Variants of a minibinder against a C-deglycosylation enzyme beta subunit

Target, the C-deglycosylation enzyme beta subunit from Pseudomonadota: MLPVERVIGEEGLSATGGEMKLAMRLPWYRSLPFSTVEVPSLEIDGEAVDLSGALVEYDGERWPLAENGEKVDTFWFVRDSAFLVLPGKVLDAGSDHSVSLVVNVNPPYIPGMKRVNPQTSTLRVAA

Starting design, a 66-residue minibinder: GKEAIKAFFVLEFSELRGLREKVKANGSRYSVLEYKALARDIQEYFEFEKKNDGFTEEELEEAKNQ

Structure prediction before any mutation:
């Protein structure tokens, strides 16, 4: 059974090409469109990261995180990673960081349901 | 264990049956996408449990018919 609490994807953290990428997994038991998903916060080494310019990368496409609500037909499948992308964020390859990510899920077939899924992990920046 | 895996699939098939009825009642584009997504999820979960826990096609069929 896939863990419904897994939020950070196994691909982890990278910072190549002048941008930071953080792998995410859908913390739900079945696939949902991205319009049901929010990323309310990210902390790196205890410091809040500004997500106003963040992008989501999935299945070869990128869109602003702020536009997730428009992705009503783009399903995030439970075994796929999506990537949170921060253009211009620089981290040294091989460095370790404490990463705290929160992903919220609002399944439309359960009125009023909002699952807040935090995960904290120590991640090494991939080359 | 396998009892938890079977219970999970019982839930998934129950939801799939509900989505099938929704598609039959009003076949909207979104309802069809929702049905197809759950069907894909069930297959992908089965392949994972088969590989990692020895869950069988017979056990899946039992969950489907419960």
């Amino acid at each position: 059974m896939l863990p419904v609490e897994r939020v950070i994807g196994e691909e982890g953290l990278s910072a190549t090409g002048g941008e930071m990428k953080l792998a995410m997994r859908l913390p739900w038991y079945r696939s949902l469109p991205f319009s049901t998903v929010e990323v309310p916060s990210l902390e790196i080494d205890g410091e809040a990261v500004d997500l106003s310019g963040a992008l989501v990368e999935y299945d070869g496409e990128r869109w602003p995180l702020a536009e997730n609500g428009e992705k009503v037909d783009t399903f995030w499948f439970v075994r796929d990673s999506a990537f949170l992308v921060l253009p211009g964020k620089v981290l040294d390859a091989g460095s370790d960081h404490s990463v705290s990510l929160v992903v919220n899920v609002n399944p439309p077939y359960i009125p009023g349901m909002k699952r807040v899924n935090p995960q904290t992990s120590t991640l090494r920046v991939a080359a | 264990g396998k009892e938890a895996i079977k219970a999970f699939f019982v839930l998934e098939f129950s939801e799939l049956r509900g989505l099938r009825e929704k598609v039959k009642a009003n076949g909207s584009r979104y309802s069809v996408l929702e049905y197809k997504a759950l069907a894909r999820d069930i297959q992908e979960y089965f392949e994972f449990e088969k590989k990692n826990d020895g869950f069988t096609e017979e056990e899946l069929e039992e969950a489907k018919n419960q």

The site lay on target loops, comprising Met1 to Val4; Tyr29, Arg30, Ser31 and Pro33; Val72, Asp73, Phe75 and Phe77 to Asp80; and Pro108 and Tyr109. All structures and binding outcomes here were predicted, with no affinity measurements behind them. The starting design could not be placed reliably on the target. Each variant was made by mutating the current lead, the best binder so far, and was compared with it.

Variant 1 changed phenylalanine 8 to alanine, leucine 33 to isoleucine and glutamate 44 to lysine, and predicted binding was reduced. Position 8 sat on the binder's first helix and the others on its second. Neither design had a reliable pose, so contacts could not explain the difference.

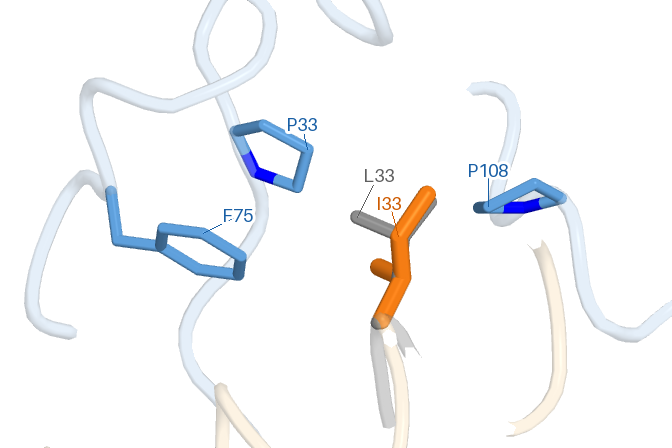
Leucine 33 to isoleucine near target Pro33, Phe75 and Pro108, with the designs superimposed, the old side chain gray, the new one orange and target residues blue. Only one of the repeated predictions is pictured each time, with dashes for its possible hydrogen bonds; the text counts only contacts that most of the models share.

Variant 2, glutamate 15 to glutamine with glutamate 49 to tyrosine, came out far ahead in the prediction and became the current lead. The binder now took a defined position. Its Gln15, on the first helix, hydrogen-bonded to target Tyr29 and Arg30, while its Tyr49, on the second, hydrogen-bonded to the backbone of target Met1 and rested against Pro3. Either mutation, or both, could have supplied the anchoring.

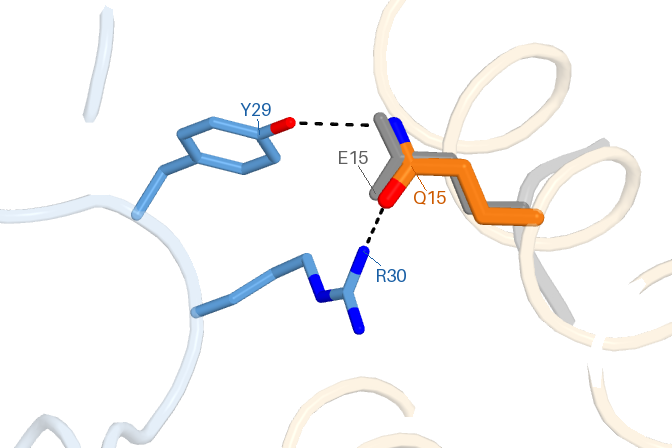
Glutamate 15 to glutamine, beside target Tyr29 and Arg30.

Variant 3 changed glutamine 15 to tryptophan and tyrosine 49 to glutamate. Predicted binding was greatly reduced, and the pose became uncertain again. Losing both the amide that reached target Tyr29 and Arg30 and the ring that covered target Pro3 was a plausible cause.

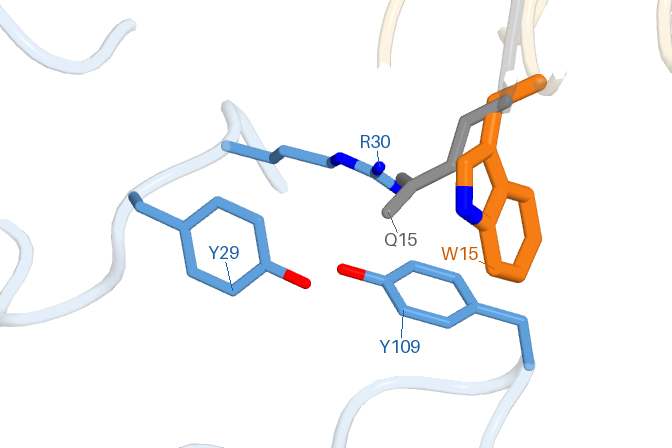
Glutamine 15 to tryptophan, with target Tyr29, Arg30 and Tyr109.

Variant 4 combined leucine 33 to histidine, arginine 40 to isoleucine and tyrosine 49 to isoleucine, and fell far behind in the prediction. In the current lead, Leu33 lay against target Asp73, Arg40 met target Phe77 and Asp80, and Tyr49 held the target's N terminus. With all of these replaced, no dependable pose remained, and the loss could not be assigned to any one of them.

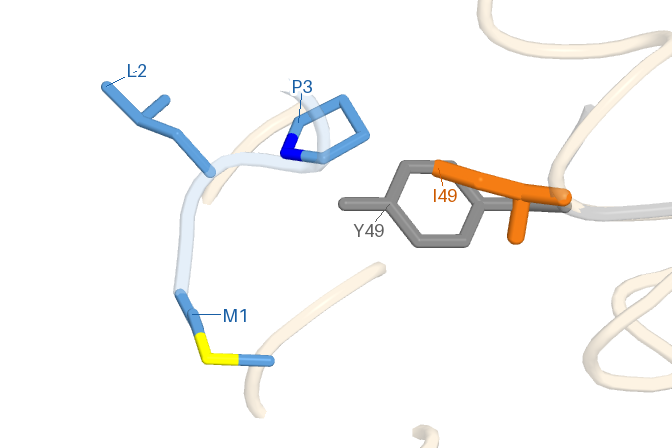
Tyrosine 49 to isoleucine in superimposed designs, near target Met1, Leu2 and Pro3.

Variant 5 changed only leucine 33 to glutamine, and predicted binding was sharply reduced. The leucine had pressed against target Asp73, close to Phe75, whereas the glutamine variant could not be placed with confidence. Because glutamine is similar in size but polar, this suggested a need for nonpolar surface here.

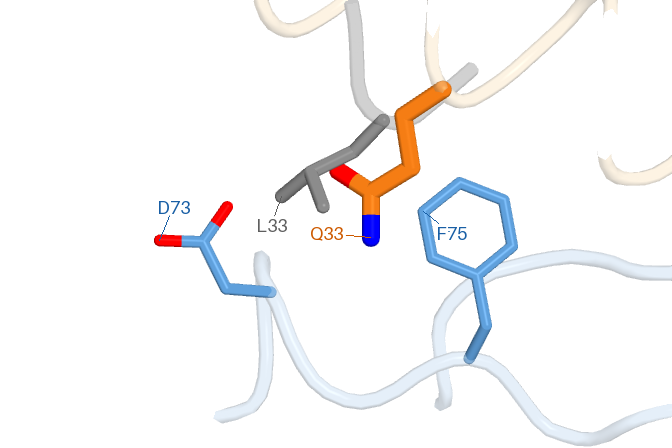
Leucine 33 to glutamine, next to target Asp73 and Phe75.

In variant 6, tyrosine 30 to arginine and phenylalanine 48 to leucine put the design far behind in the prediction. Binder Tyr30 had leaned on target Phe75, and binder Phe48 on target Arg79. Without these rings the pose was uncertain, perhaps because one or both had steadied the second helix.

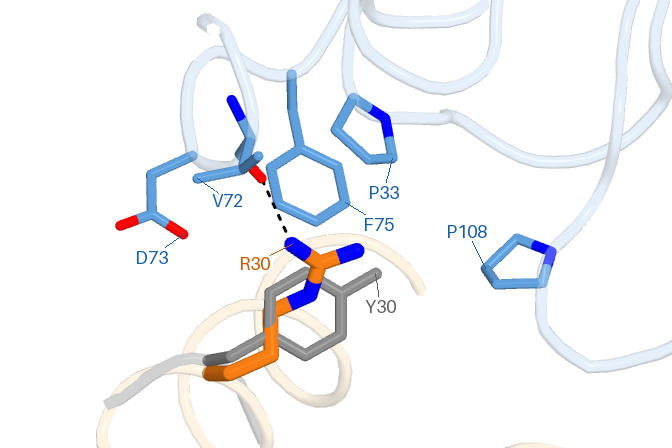
Tyrosine 30 to arginine, among target Pro33, Val72, Asp73, Phe75 and Pro108.

Variant 7 changed arginine 40 to glutamate, which greatly reduced predicted binding. The arginine had lain against target Phe77 and formed a salt bridge with Asp80. Glutamate would put a negative charge near that aspartate, a likely reason why no reliable pose emerged.

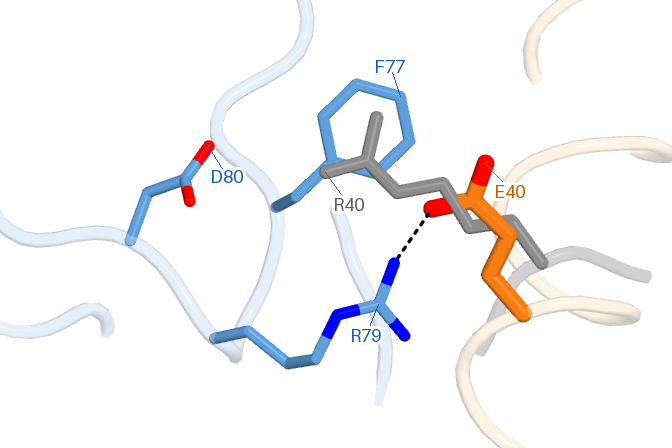
Arginine 40 to glutamate, with target Phe77, Arg79 and Asp80.

Variant 8 carried arginine 29 to asparagine, alanine 37 to methionine and tyrosine 45 to valine. It came out far behind in the prediction, with no settled placement. Binder Arg29 had paired with target Asp73, and binder Ala37 had fitted against target Phe75 and Phe77. Binder Tyr45 had touched target Pro3, Tyr29 and Val78 while hydrogen-bonding to the Tyr29 backbone. A lost salt bridge, crowding at 37 and a cavity at 45 were all possible causes.

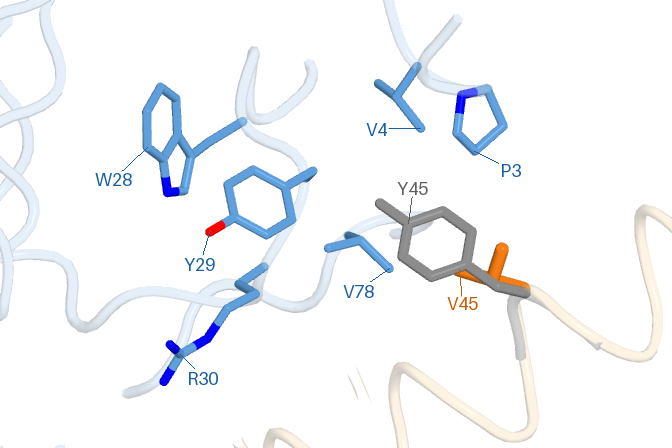
Tyrosine 45 to valine in superimposed designs, near target Pro3, Val4, Tyr29 and Val78.

Variant 9 changed glutamate 34 to aspartate, phenylalanine 48 to tyrosine and tyrosine 49 to glutamate. Predicted binding was much reduced, and the pose was unreliable. Binder Glu34 had formed a salt bridge with target Arg30, which the shorter aspartate might not reach. However, losing the Tyr49 ring from against target Pro3, or altering the ring beside target Arg79, could also have contributed.

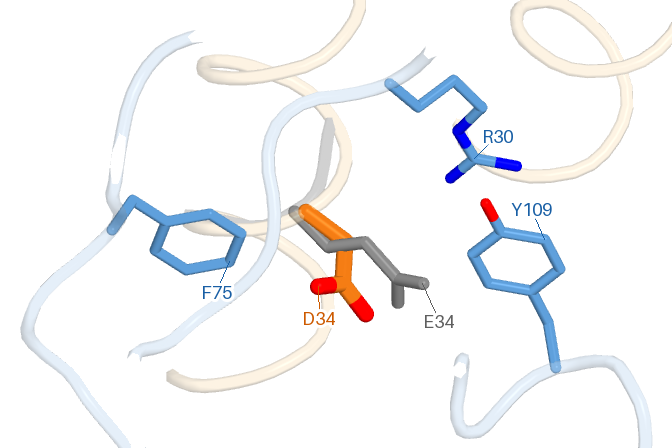
Glutamate 34 to aspartate in superimposed designs, with target Arg30, Phe75 and Tyr109.

Variant 10, glutamate 12 to tyrosine, left predicted binding essentially unchanged. Both side chains reached from the first helix to target Tyr29, but in the variant binder Phe8 lost its own contact with that residue. The new ring may simply have traded one patch of packing for another. Variant 2 remained the current lead.

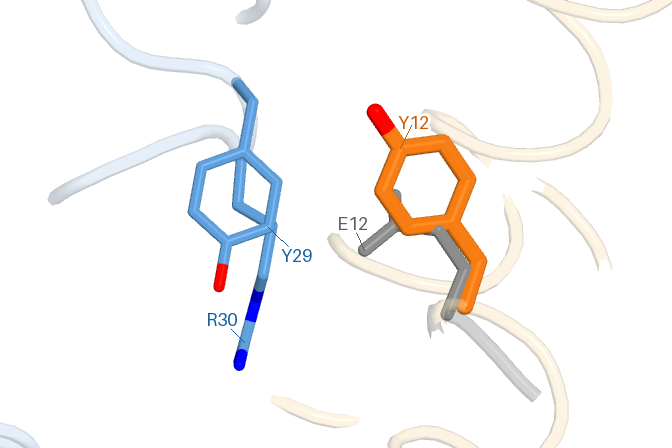
Glutamate 12 to tyrosine, beside target Tyr29 and Arg30.

Variant 11 changed glutamate 44 to threonine, and predicted binding was improved. The glutamate had only grazed target Val78 and Arg79, whereas threonine sat against both. A compact, branched side chain apparently suited this spot better than a long, flexible acid, even with an arginine nearby. This variant became the current lead.

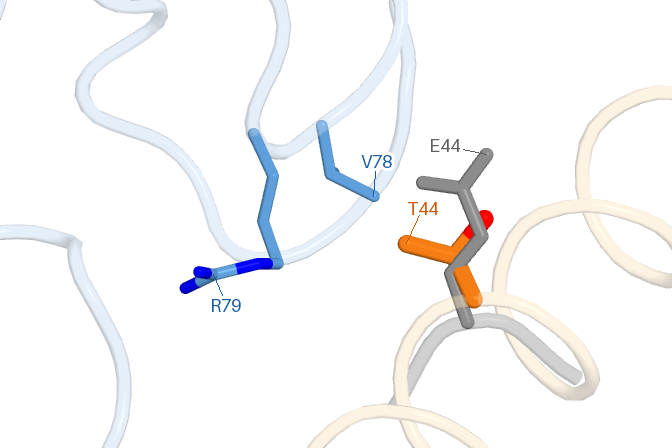
Glutamate 44 to threonine, next to target Val78 and Arg79.

With phenylalanine 8 to glutamate, variant 12 came out far behind in the prediction. The ring had rested on target Leu2, and the glutamate found no lasting partner. Binder Glu12 and Gln15 lost their contacts with target Tyr29, and binder Glu34 lost its salt bridge to target Arg30. Binder Glu12 paired with that arginine instead, and binder Phe48 reached target Leu2. The rearrangement suggested that Phe8 helped seat the first helix.

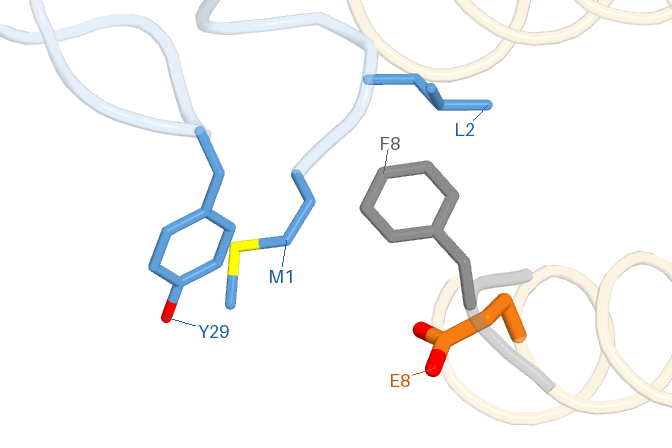
Phenylalanine 8 to glutamate, with target Met1, Leu2 and Tyr29.

Variant 13 changed arginine 40 to valine, and predicted binding was greatly reduced. Valine still touched target Phe77 but could not form the salt bridge to Asp80. On the binder's first helix, Phe8 also lost contact with target Leu2, and Glu12 and Gln15 with target Tyr29. Together with variant 7, this suggested that position 40 needed arginine's reach and positive charge as well as packing.

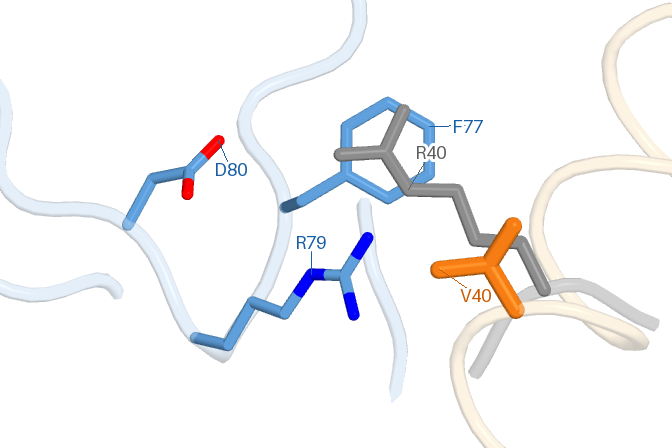
Arginine 40 to valine, near target Phe77, Arg79 and Asp80.

Variant 14 combined glutamate 12 to leucine, leucine 38 to glutamate and tyrosine 45 to tryptophan. It came out ahead in the prediction and became the current lead. Binder Leu12 kept the contact with target Tyr29, and binder Glu38 added a salt bridge to the existing packing against target Arg30. Binder Trp45 retained target Pro3, Val78 and the hydrogen bond to the Tyr29 backbone, exchanging packing on Tyr29 for Val4 and Arg79. The charge pairing and broader ring both looked helpful, but no mutation was tested alone.

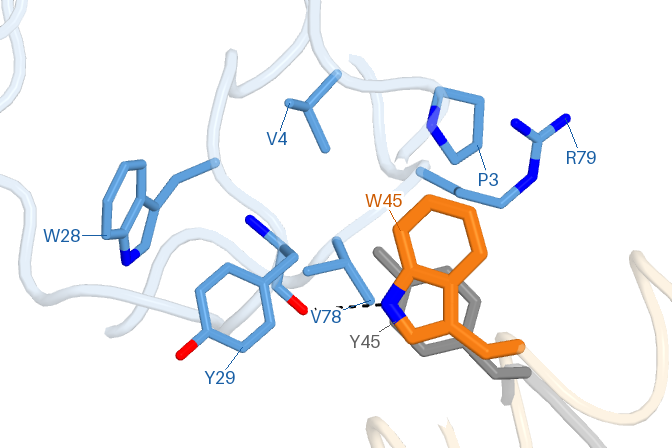
Tyrosine 45 to tryptophan, among target Pro3, Val4, Trp28, Tyr29, Val78 and Arg79.

Variant 15 changed glutamine 15 to glutamate, and predicted binding stayed about level, so the mutation was not kept. Glutamate preserved the hydrogen bond to target Tyr29 and the contact with Arg30, adding packing on the former and a salt bridge to the latter. Binder Tyr49 also reached target Leu2. The cost of burying a charge may have offset these gains. The result hinted that Tyr49 had mattered more in variant 2, although the surrounding sequence had since changed.

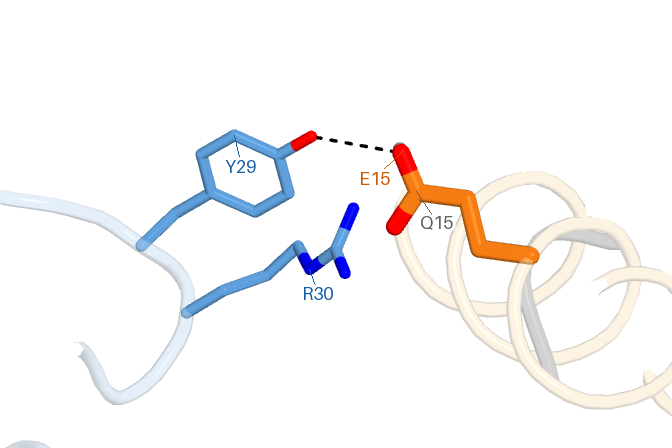
Glutamine 15 to glutamate, beside target Tyr29 and Arg30.

Variant 16 carried leucine 19 to isoleucine, glutamine 43 to isoleucine and phenylalanine 48 to tyrosine. Predicted binding was roughly unchanged, and the current lead stood. Either residue at 19 only brushed target Arg30, neither at 43 engaged the target consistently, and both rings at 48 lay against target Pro3 and Arg79. These mutations appeared too peripheral or too conservative to matter.

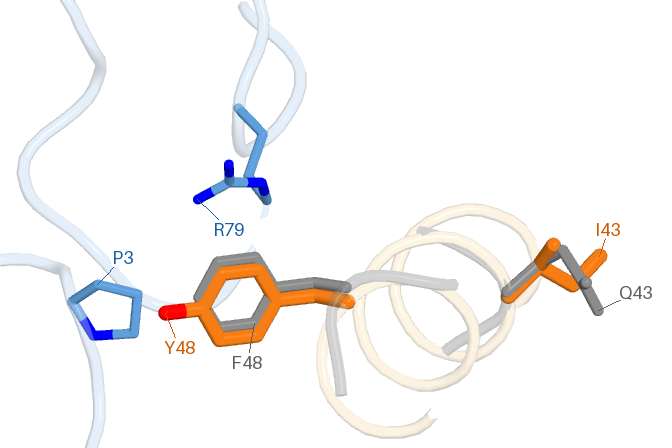
Phenylalanine 48 to tyrosine and glutamine 43 to isoleucine, with target Pro3 and Arg79.

In variant 17, phenylalanine 8 to proline and glutamine 15 to arginine strongly reduced predicted binding. Binder Pro8 touched target Met1 and Leu2 but no longer Tyr29. Binder Arg15 gave up the hydrogen bond to target Tyr29 and brought positive charge close to target Arg30, which lost its salt bridge with binder Glu34. New contacts from binder Trp45 and Tyr49 to target Leu2 did not compensate. Charge repulsion and proline's poor fit in a helix were both plausible causes.

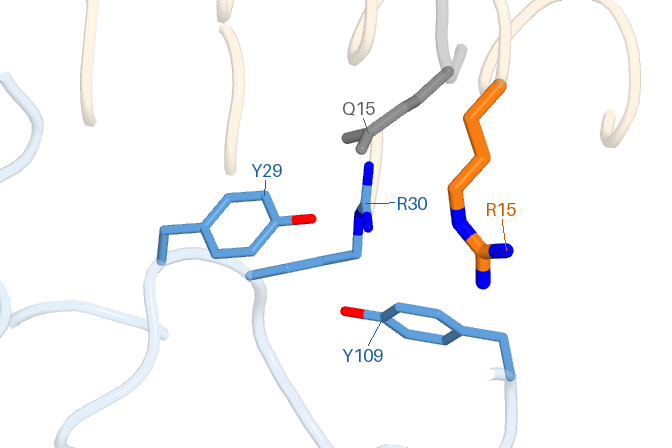
Glutamine 15 to arginine, near target Tyr29, Arg30 and Tyr109.

Variant 18, phenylalanine 8 to tryptophan with aspartate 41 to tyrosine, fell far behind in the prediction and had no trustworthy pose. Binder Asp41 had nestled among target Arg30, Ser31 and Val78, hydrogen-bonding to both the backbone and side chain of Ser31. Tyrosine probably could not fit there or reproduce those bonds, though the larger ring at 8 might also have disturbed packing against target Leu2 and Tyr29.

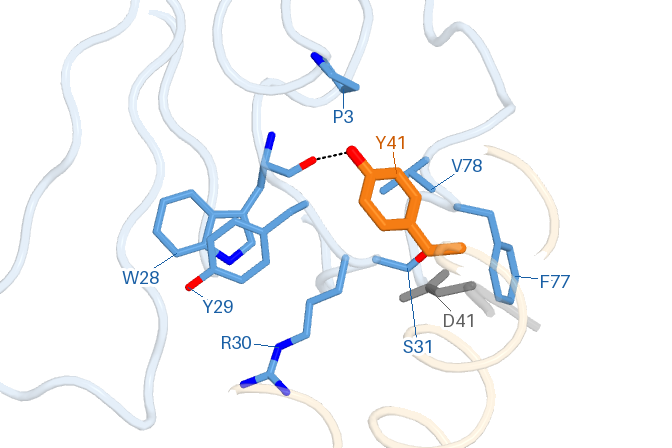
Aspartate 41 to tyrosine, among target Tyr29, Arg30, Ser31, Phe77 and Val78.

Variant 19 changed tryptophan 45 to isoleucine. Predicted binding was greatly reduced, and the binder's placement became uncertain. Tryptophan had spanned target Pro3, Val4, Val78 and Arg79 and hydrogen-bonded to the Tyr29 backbone. Isoleucine is hydrophobic too, but its smaller side chain cannot donate a hydrogen bond, which probably explained why it could not serve where tyrosine and tryptophan had.

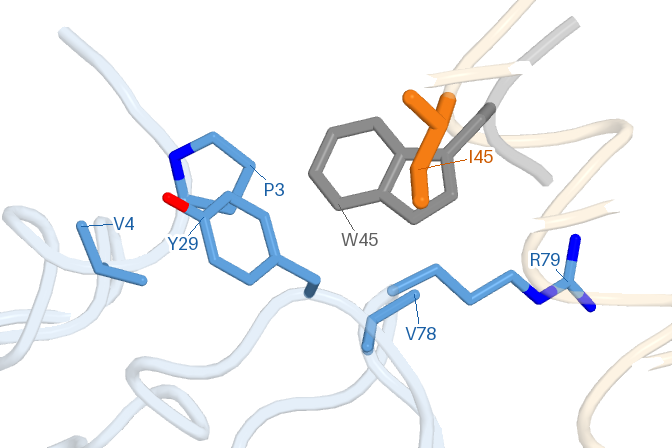
Tryptophan 45 to isoleucine, with target Pro3, Val4, Tyr29, Val78 and Arg79.

Variant 14 was the best design overall, far ahead of the start in the prediction and with a confidently modelled interface. It carried Gln15 and Tyr49 from variant 2, Thr44 from variant 11, and its own Leu12, Glu38 and Trp45.

Final sequence: GKEAIKAFFVLLFSQLRGLREKVKANGSRYSVLEYKAEARDIQTWFEFYKKNDGFTEEELEEAKNQ

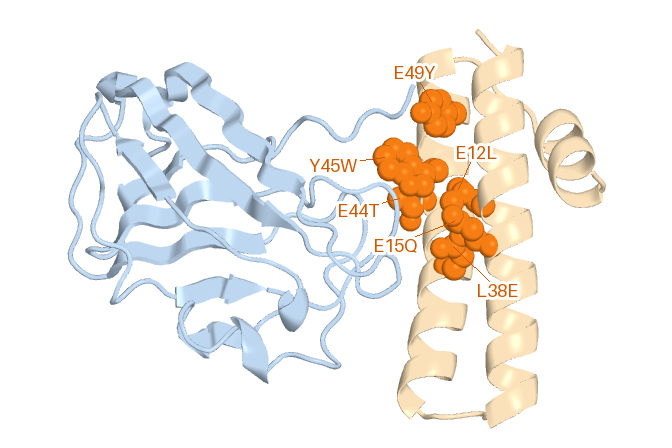
The whole final complex, with the target pale blue, the binder pale orange and side chains that differ from the start as orange spheres.

The predictions favored a binder whose second helix carried most of the interface. Single mutations supported a nonpolar leucine at 33 against target Asp73 and Phe75, arginine at 40 reaching target Asp80, and compact threonine at 44 against target Val78 and Arg79. They also supported a large aromatic at 45 able to hydrogen-bond to the target Tyr29 backbone. Contacts and combined mutations gave less direct support to binder Arg29 opposite target Asp73, Tyr30 and a small Ala37 against target Phe75, Asp41 at target Ser31, and Glu34 and Glu38 around target Arg30. Either phenylalanine or tyrosine served at 48. Binder Tyr49 accompanied a large predicted gain, but was never tested alone and was not among the final design's steady contacts.

On the first helix, the predictions favored phenylalanine at 8 against target Leu2 and Tyr29, and glutamine or glutamate at 15 to hydrogen-bond to that tyrosine. Binder positions 12, 19 and 43 appeared more tolerant. The changes to avoid were an acid at 8, a polar replacement at 33, loss of the positive charge at 40 and a smaller aliphatic residue at 45, and probably also bulk at 41 or positive charge beside target Arg30.